The target, an orphan bacterial protein or possibly one domain of it: MIPVETDGFRFEFSDAIAAFVFDEKDRTKATFHGVPMKGVDVVAEFDEAYVYIEIKDYDAELASTYDVNTYSTNEELKEKRKAFKWLKNYLKYKYRDSYLYRHAEDKVEKPIHYICLLTFDNALNSKFTKGLQQELPIGRKSRRWNKSLAQSCRVLNIERWNLNFPKWPVSKVA

The starting binder, a 114-residue nanobody: QVQLVETGGGLVQPGGSLRLSCTASGFDVSKQSPTWYRQAPGKQRELVAVIDVIFGRTNYTDSVRGRFTISRDNTKNMVYLQMNSLKPEDTAVYYCNVDDDESWGQGTQVTVSS

In silico complex, binder last:
Amino acid sequence: MIPVETDGFRFEFSDAIAAFVFDEKDRTKATFHGVPMKGVDVVAEFDEAYVYIEIKDYDAELASTYDVNTYSTNEELKEKRKAFKWLKNYLKYKYRDSYLYRHAEDKVEKPIHYICLLTFDNALNSKFTKGLQQELPIGRKSRRWNKSLAQSCRVLNIERWNLNFPKWPVSKVA
Amino acid sequence: QVQLVETGGGLVQPGGSLRLSCTASGFDVSKQSPTWYRQAPGKQRELVAVIDVIFGRTNYTDSVRGRFTISRDNTKNMVYLQMNSLKPEDTAVYYCNVDDDESWGQGTQVTVSS
Repeated sequence: MIPVETDGFRFEFSDAIAAFVFDEKDRTKATFHGVPMKGVDVVAEFDEAYVYIEIKDYDAELASTYDVNTYSTNEELKEKRKAFKWLKNYLKYKYRDSYLYRHAEDKVEKPIHYICLLTFDNALNSKFTKGLQQELPIGRKSRRWNKSLAQSCRVLNIERWNLNFPKWPVSKVA
Repeated sequence: QVQLVETGGGLVQPGGSLRLSCTASGFDVSKQSPTWYRQAPGKQRELVAVIDVIFGRTNYTDSVRGRFTISRDNTKNMVYLQMNSLKPEDTAVYYCNVDDDESWGQGTQVTVSS
């Protein structure tokens, strides 16, 4: 079991080979990178895959900013669509920069799965999942490629994470 | 474009068995996490069973663990739920999904009653 605690959450990976804070901000740790690239929060390694994990914790007020499912006027919806697009692009580039960094480390030899832990409701997270799946190169996107750059992408909240991955329980730190 | 069609529901006595099927179109089941949900009258839709997309591991809600089995056939793009030792509290409309809260089929009614 490998515990990882970051961004107000604790993960317990019972069957990982390695798991660590990837976008390490503590300059005293060996995993501090210092490179001007985006990075996902956690990388976990398994025998047959890597899992990249991005974490965003939102309170209800801030979450409403992105909630394209709930609006009163068309003007409100337009502003929410801008915020939604911005966050979707941010999550996309968190993955792409992390992949590029790991490529420079020679650590992209296994299939890679991307999971975003966002504390939104299931309907909003479903929209982010679909949006990211359309924009990330899930599977082989080009006929000229010999391998996939990303195997899967999901956006889950805490409840759905724990239902999908009972071997990797996640909880908020008190 | 995503369409999900659930079949195999019906009326069954307590202790009986049913096998539900889900035909999926507009996506590839092998690249998603197939899931079964159920919704009893007056209750919220609840997750019943899941196959994770990363390692293909199964998980179940406690009330059905050991009695229900989720499976898939990637060549037919189908998902199944084998339900054994059925109880009256399993009565619900059953839905399959691939973690897409906006694309639901009509579901299939399972009624467990003597």

Numbering runs sequentially along each chain, not by an antibody scheme. The site has a largely hydrophobic patch, formed by target F46, A49, V51, H113, I115, F165 and W168, which the binder's CDR2 covers. Nearby, target K127, K130, R154 and R160 form a basic surface facing the acidic CDR3. Structures and outcomes alike come from computation, not from experiment.

## Mutant 1: S33->T/D101->S

The S33->T/D101->S mutant's predicted affinity for the target decreases. In CDR1, T33 keeps the hydrogen bond to target R154 and adds one to N164. In CDR3, D101 packs against target N122 and A123, hydrogen-bonds to S126 through its backbone and pairs with R160, whereas S101 holds no lasting contact. Binder D99 and D100 also lose salt bridges, so a loosened CDR3 may outweigh the added bond.

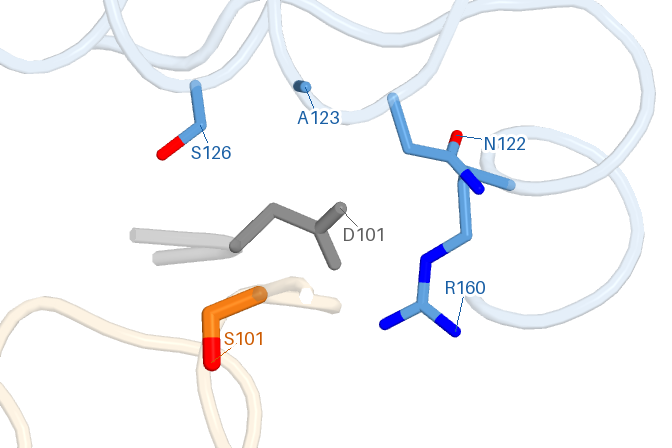
D101->S near target N122, A123, S126 and R160, with the old side chain gray, the new one orange and target residues blue. Throughout, dashed lines are the polar contacts of just the one model drawn; the text counts only contacts that most of the models share.

## Mutant 2: F55->H/S103->N

With F55->H/S103->N, the binder is predicted to bind far less tightly than the starting design, and it cannot be placed reliably. F55 in CDR2 rests against target F46, A49 and W168, while S103 in CDR3 has no stable contact. The smaller, more polar histidine is the likelier cause, though neither mutation is tested alone.

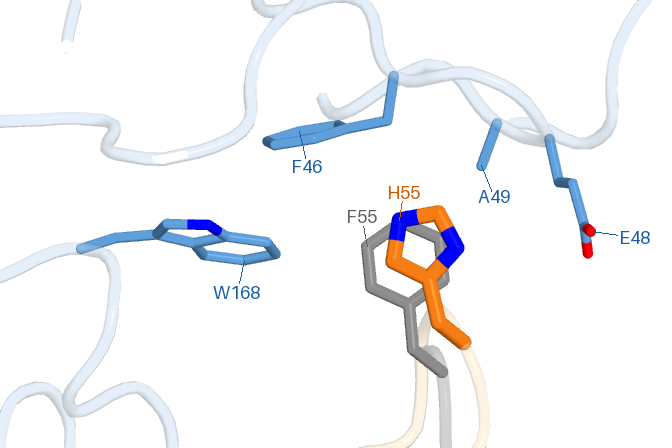
F55->H near target F46, E48, A49 and W168.

## Mutant 3: S30->E/D52->E

Carrying S30->E/D52->E, the binder forms a stronger modelled interaction. Position 30 in CDR1 stays out of steady contact. In CDR2, D52 packs against target F165, and the longer E52 reaches N164 as well, with the same charge. That reach may help, but the two effects cannot be separated. Both mutations are carried forward.

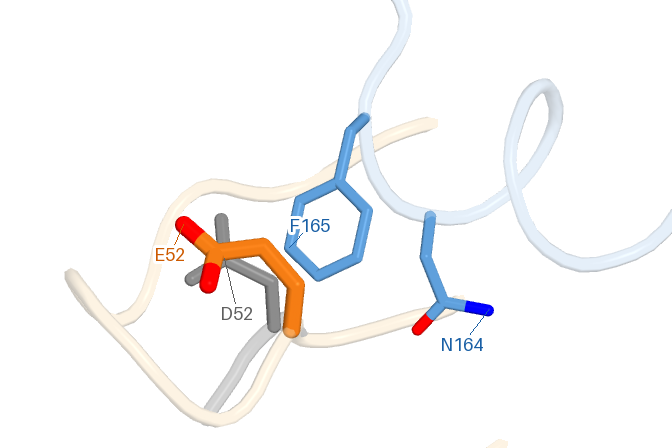
D52->E near target N164 and F165.

## Mutant 4: I54->P

The computed effect of I54->P on binding is strongly unfavorable. I54 sits at the heart of the hydrophobic patch, touching target V51, H113, I115, F165 and W168. With proline, no dependable binding arrangement emerges. Its ring restricts the backbone and removes an amide hydrogen, which probably distorts CDR2 where the fit is closest.

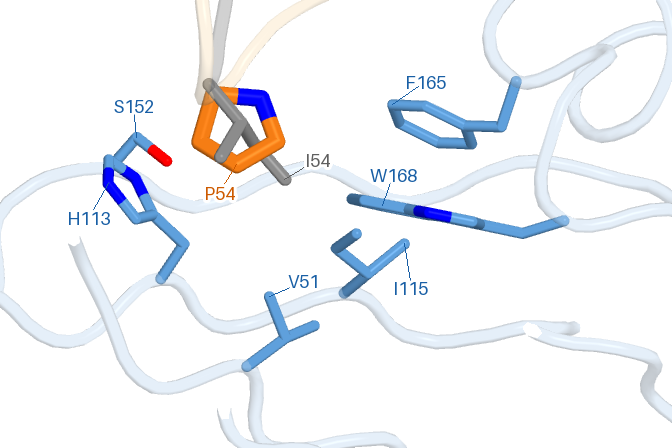
I54->P near target V51, H113, I115, F165 and W168.

## Mutant 5: V53->P

With V53->P, predicted binding drops. V53 in CDR2 lies against target S152 and R154; proline keeps R154 but trades S152 for F165. Binder S33 loses its hydrogen bond to target R154, and binder E102 its packing against target K127, suggesting that the disturbance spreads beyond this loop.

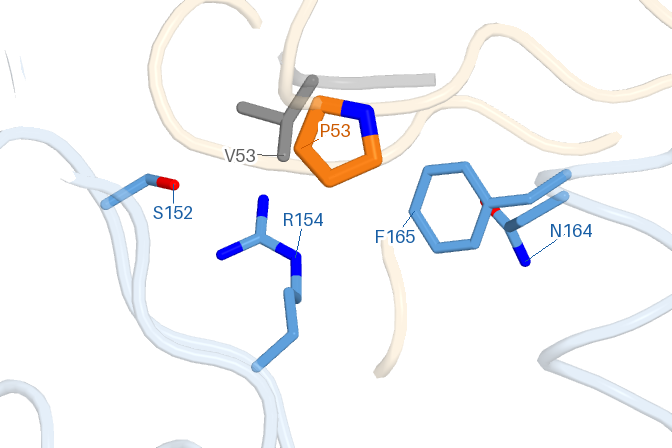
V53->P near target S152, R154, N164 and F165.

## Mutant 6: D99->I/D101->A

The D99->I/D101->A mutant's predicted affinity falls sharply. These CDR3 aspartates form salt bridges, D99 with target R154 and R160, and D101 with R160. I99 instead packs against target R154, L156 and N164, and A101 makes only a backbone hydrogen bond to R160. The binder shifts, and its S33 and framework Y37 lose hydrogen bonds. Nonpolar packing seems a poor substitute for both charges on this basic surface.

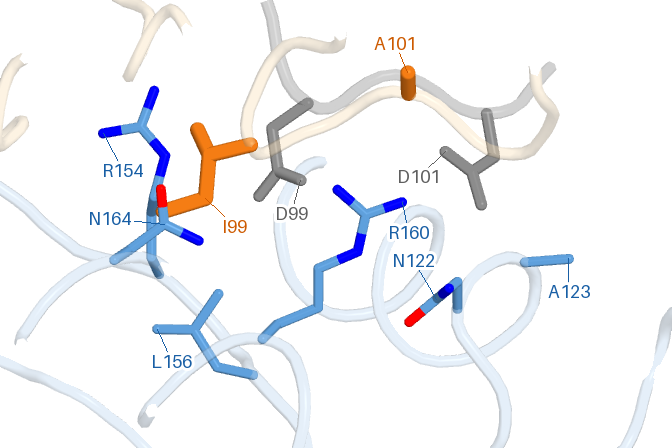
D99->I/D101->A near target R154, L156, R160 and N164.

## Mutant 7: E52->D/F55->T

E52->D/F55->T is expected to bind much less tightly than the best design so far, and its position on the target is uncertain. The pair shortens the side chain against target N164 and F165 and removes the ring against F46, A49 and W168. The starting binder docks with D52, so suspicion falls mainly on the small, polar threonine.

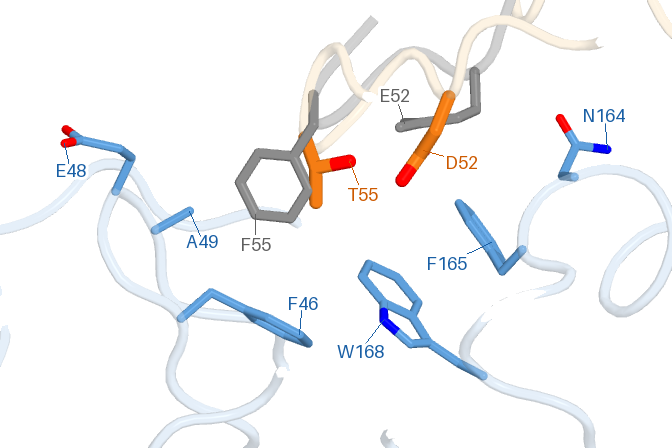
E52->D/F55->T near target F46, A49, N164, F165 and W168.

## Mutant 8: F55->L

Carrying F55->L, the binder forms a far weaker modelled interaction. Leucine still touches target F46 and W168 but exchanges A49 for V51 and H113. Binder E52 gains a salt bridge to target R154, while framework L47 loses target L163. This single mutation suggests that hydrophobicity is not enough: the patch appears to need phenylalanine's broad, flat ring.

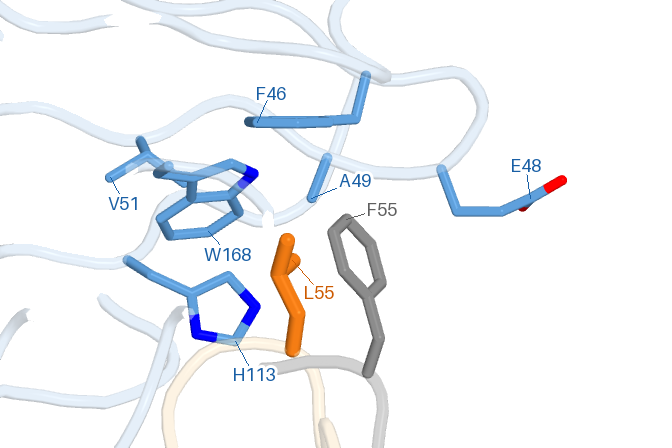
F55->L near target F46, A49, V51, H113 and W168.

## Mutant 9: I54->V/F55->N

The predicted effect of I54->V/F55->N is severely unfavorable, leaving no credible model of the complex. Both binder residues cover the hydrophobic patch and share target W168. Valine trims one methyl group, whereas asparagine replaces a ring with a polar amide. The latter is the more drastic change and fits the earlier losses at position 55.

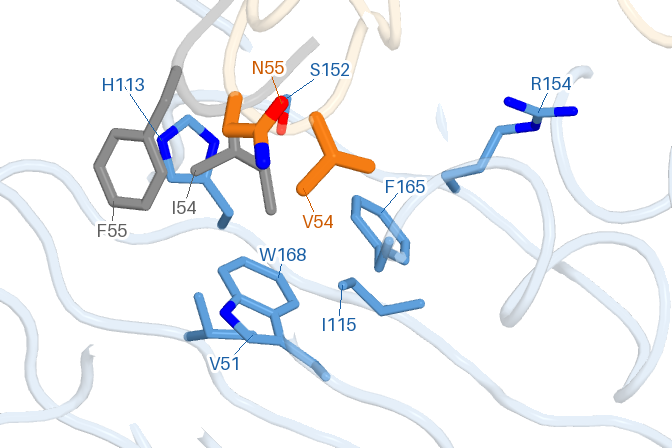
I54->V/F55->N near target V51, H113, I115, F165 and W168.

## Mutant 10: N59->F/D101->N

With N59->F/D101->N, computed binding drops steeply, and the binder's placement is unresolved. N59 in CDR2 hydrogen-bonds to the backbone of target L163, which a phenylalanine side chain cannot do. Asparagine at 101 lacks the charge that pairs with target R160. Either loss could be responsible.

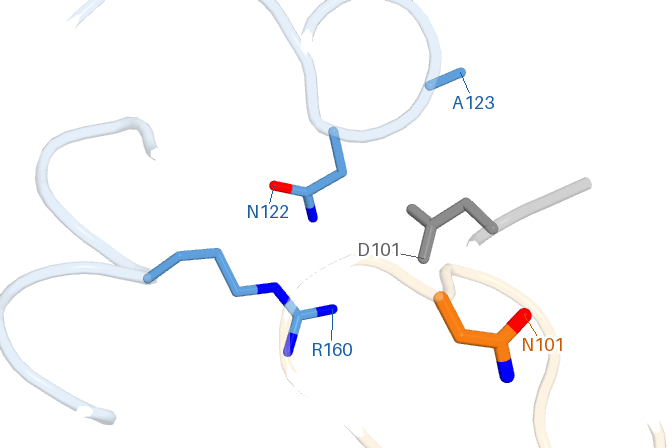
D101->N near target N122, A123 and R160.

## Mutant 11: K31->H

The K31->H mutant's predicted affinity increases. K31 in CDR1 only grazes target G139, whereas histidine packs against I138. A compact ring plausibly suits this nonpolar loop residue better than a flexible, charged lysine. Elsewhere, binder S33 gains packing against target R154 as binder V53 and D99 lose it, and binder I54 loses target I115. H31 is carried forward.

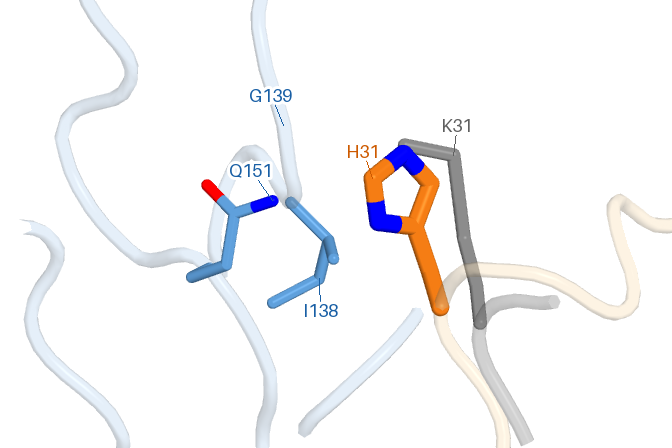
K31->H near target I138, G139 and Q151.

## Mutant 12: I54->V/D99->N

I54->V/D99->N is predicted to bind more tightly than the best design so far. V54 retains contact with target V51, H113, F165 and W168, which points to N55 as the trouble in mutant 9. N99 packs against target T129 and R154 but gives up the salt bridge to R154 and a backbone hydrogen bond to S126. Binder D100 takes over both, releasing target K130. The contacts do not show which mutation brings the gain, and both are kept.

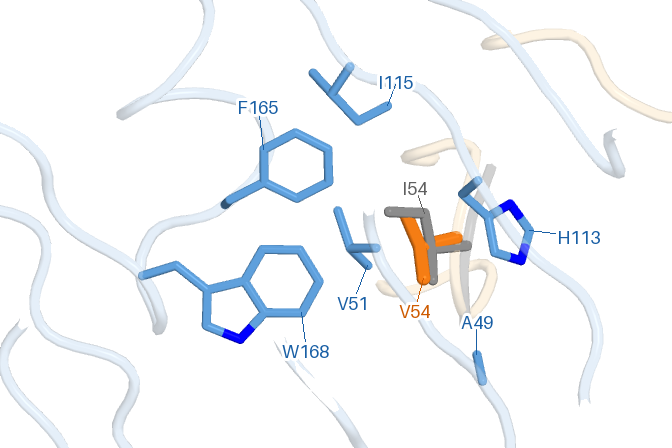
I54->V near target V51, H113, F165 and W168.

## Mutant 13: F55->I/D101->V

Carrying F55->I/D101->V, the binder has a much weaker modelled interaction and no trustworthy placement. Isoleucine removes the ring against target F46, A49 and W168, and valine cannot form the salt bridge that D101 now makes with target K130. The result fits the apparent need for phenylalanine, though the lost charge may contribute.

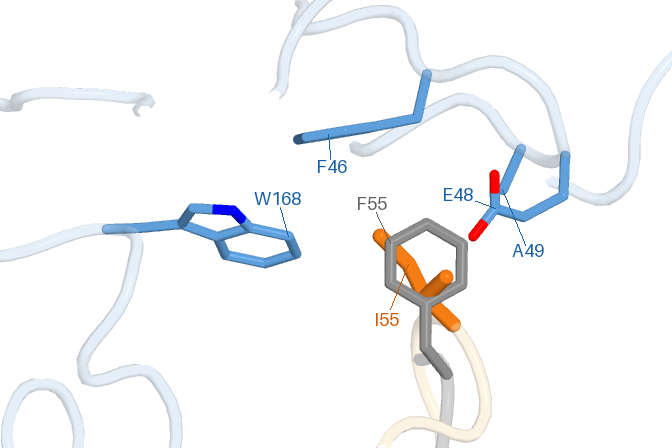
F55->I near target F46, E48, A49 and W168.

## Mutant 14: N59->M/N99->Y

The computed effect of N59->M/N99->Y is unfavorable. M59 packs against target P166 but loses the hydrogen bond to the L163 backbone. The bulky Y99 keeps target T129, leaves R154, touches K130 and hydrogen-bonds to Q133. Binder D100 and D101 each lose a salt bridge, and Y37 its hydrogen bond to target R160. The new contacts apparently cannot repay these polar losses.

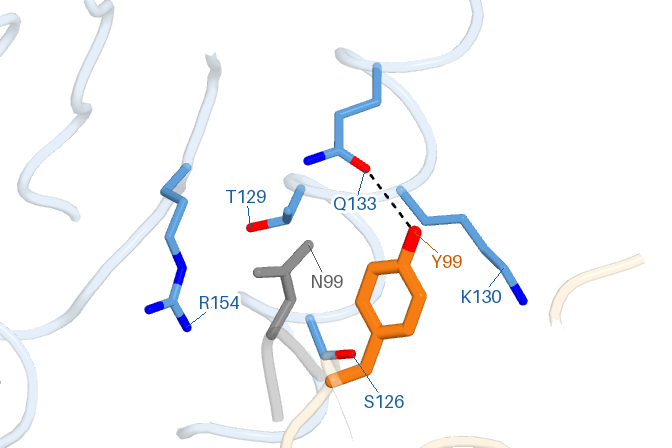
N99->Y near target T129, K130, Q133 and R154.

## Mutant 15: V53->L/D101->H

With V53->L/D101->H, predicted binding falls a long way. L53 keeps target R154 but loses S152, and H101 replaces the salt bridge to target K130 with no sustained contact. Binder H31 also lets go of target I138 and Q151, and binder Q32 of target Q133. The larger leucine may displace CDR1, but its effect is not isolated.

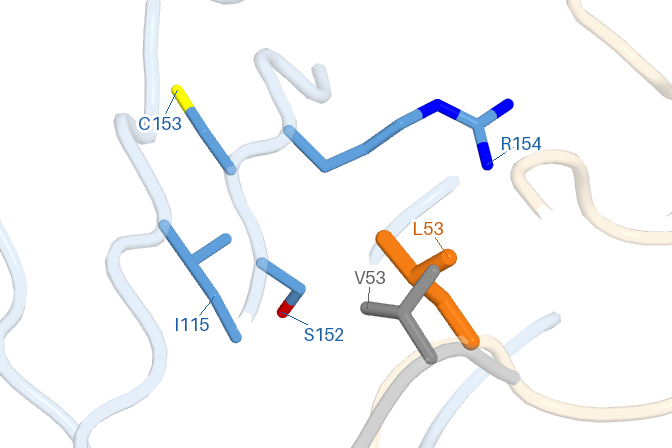
V53->L near target I115, S152, C153 and R154.

## The best design

Mutant 12 is the best overall, carrying S30->E/K31->H/D52->E/I54->V/D99->N. It is predicted to bind far better than the starting design, with a confidently modelled interface.

Its sequence: QVQLVETGGGLVQPGGSLRLSCTASGFDVEHQSPTWYRQAPGKQRELVAVIEVVFGRTNYTDSVRGRFTISRDNTKNMVYLQMNSLKPEDTAVYYCNVNDDESWGQGTQVTVSS

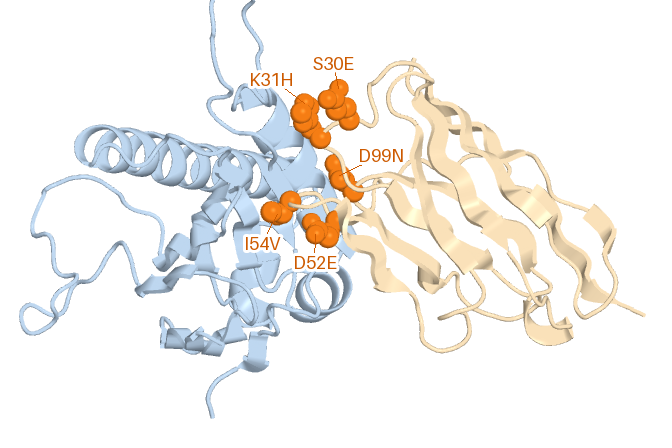
The final complex, with the target pale blue, the binder pale orange and the mutated side chains as orange spheres.

## What the target favors

The predictions favor a hydrophobic CDR2 tip: phenylalanine at binder position 55 against target F46, A49 and W168, valine or isoleucine at 54, and valine at 53. Every replacement of F55 fares much worse, and proline is best avoided at 53 and 54.

Around that core, they favor histidine at binder position 31 against target I138, and N59 for its hydrogen bond to the target L163 backbone. Glutamate at 52 is supported only together with E30.

For the target's basic surface, they favor an acidic CDR3, with binder D100 pairing with R154 and R160, D101 with K130, and E102 with K127. Position 99 accepts asparagine, while mutants with isoleucine or tyrosine there lose ground. Every mutant lacking D101 also does worse, although those changes at 99 and 101 always come with a second mutation.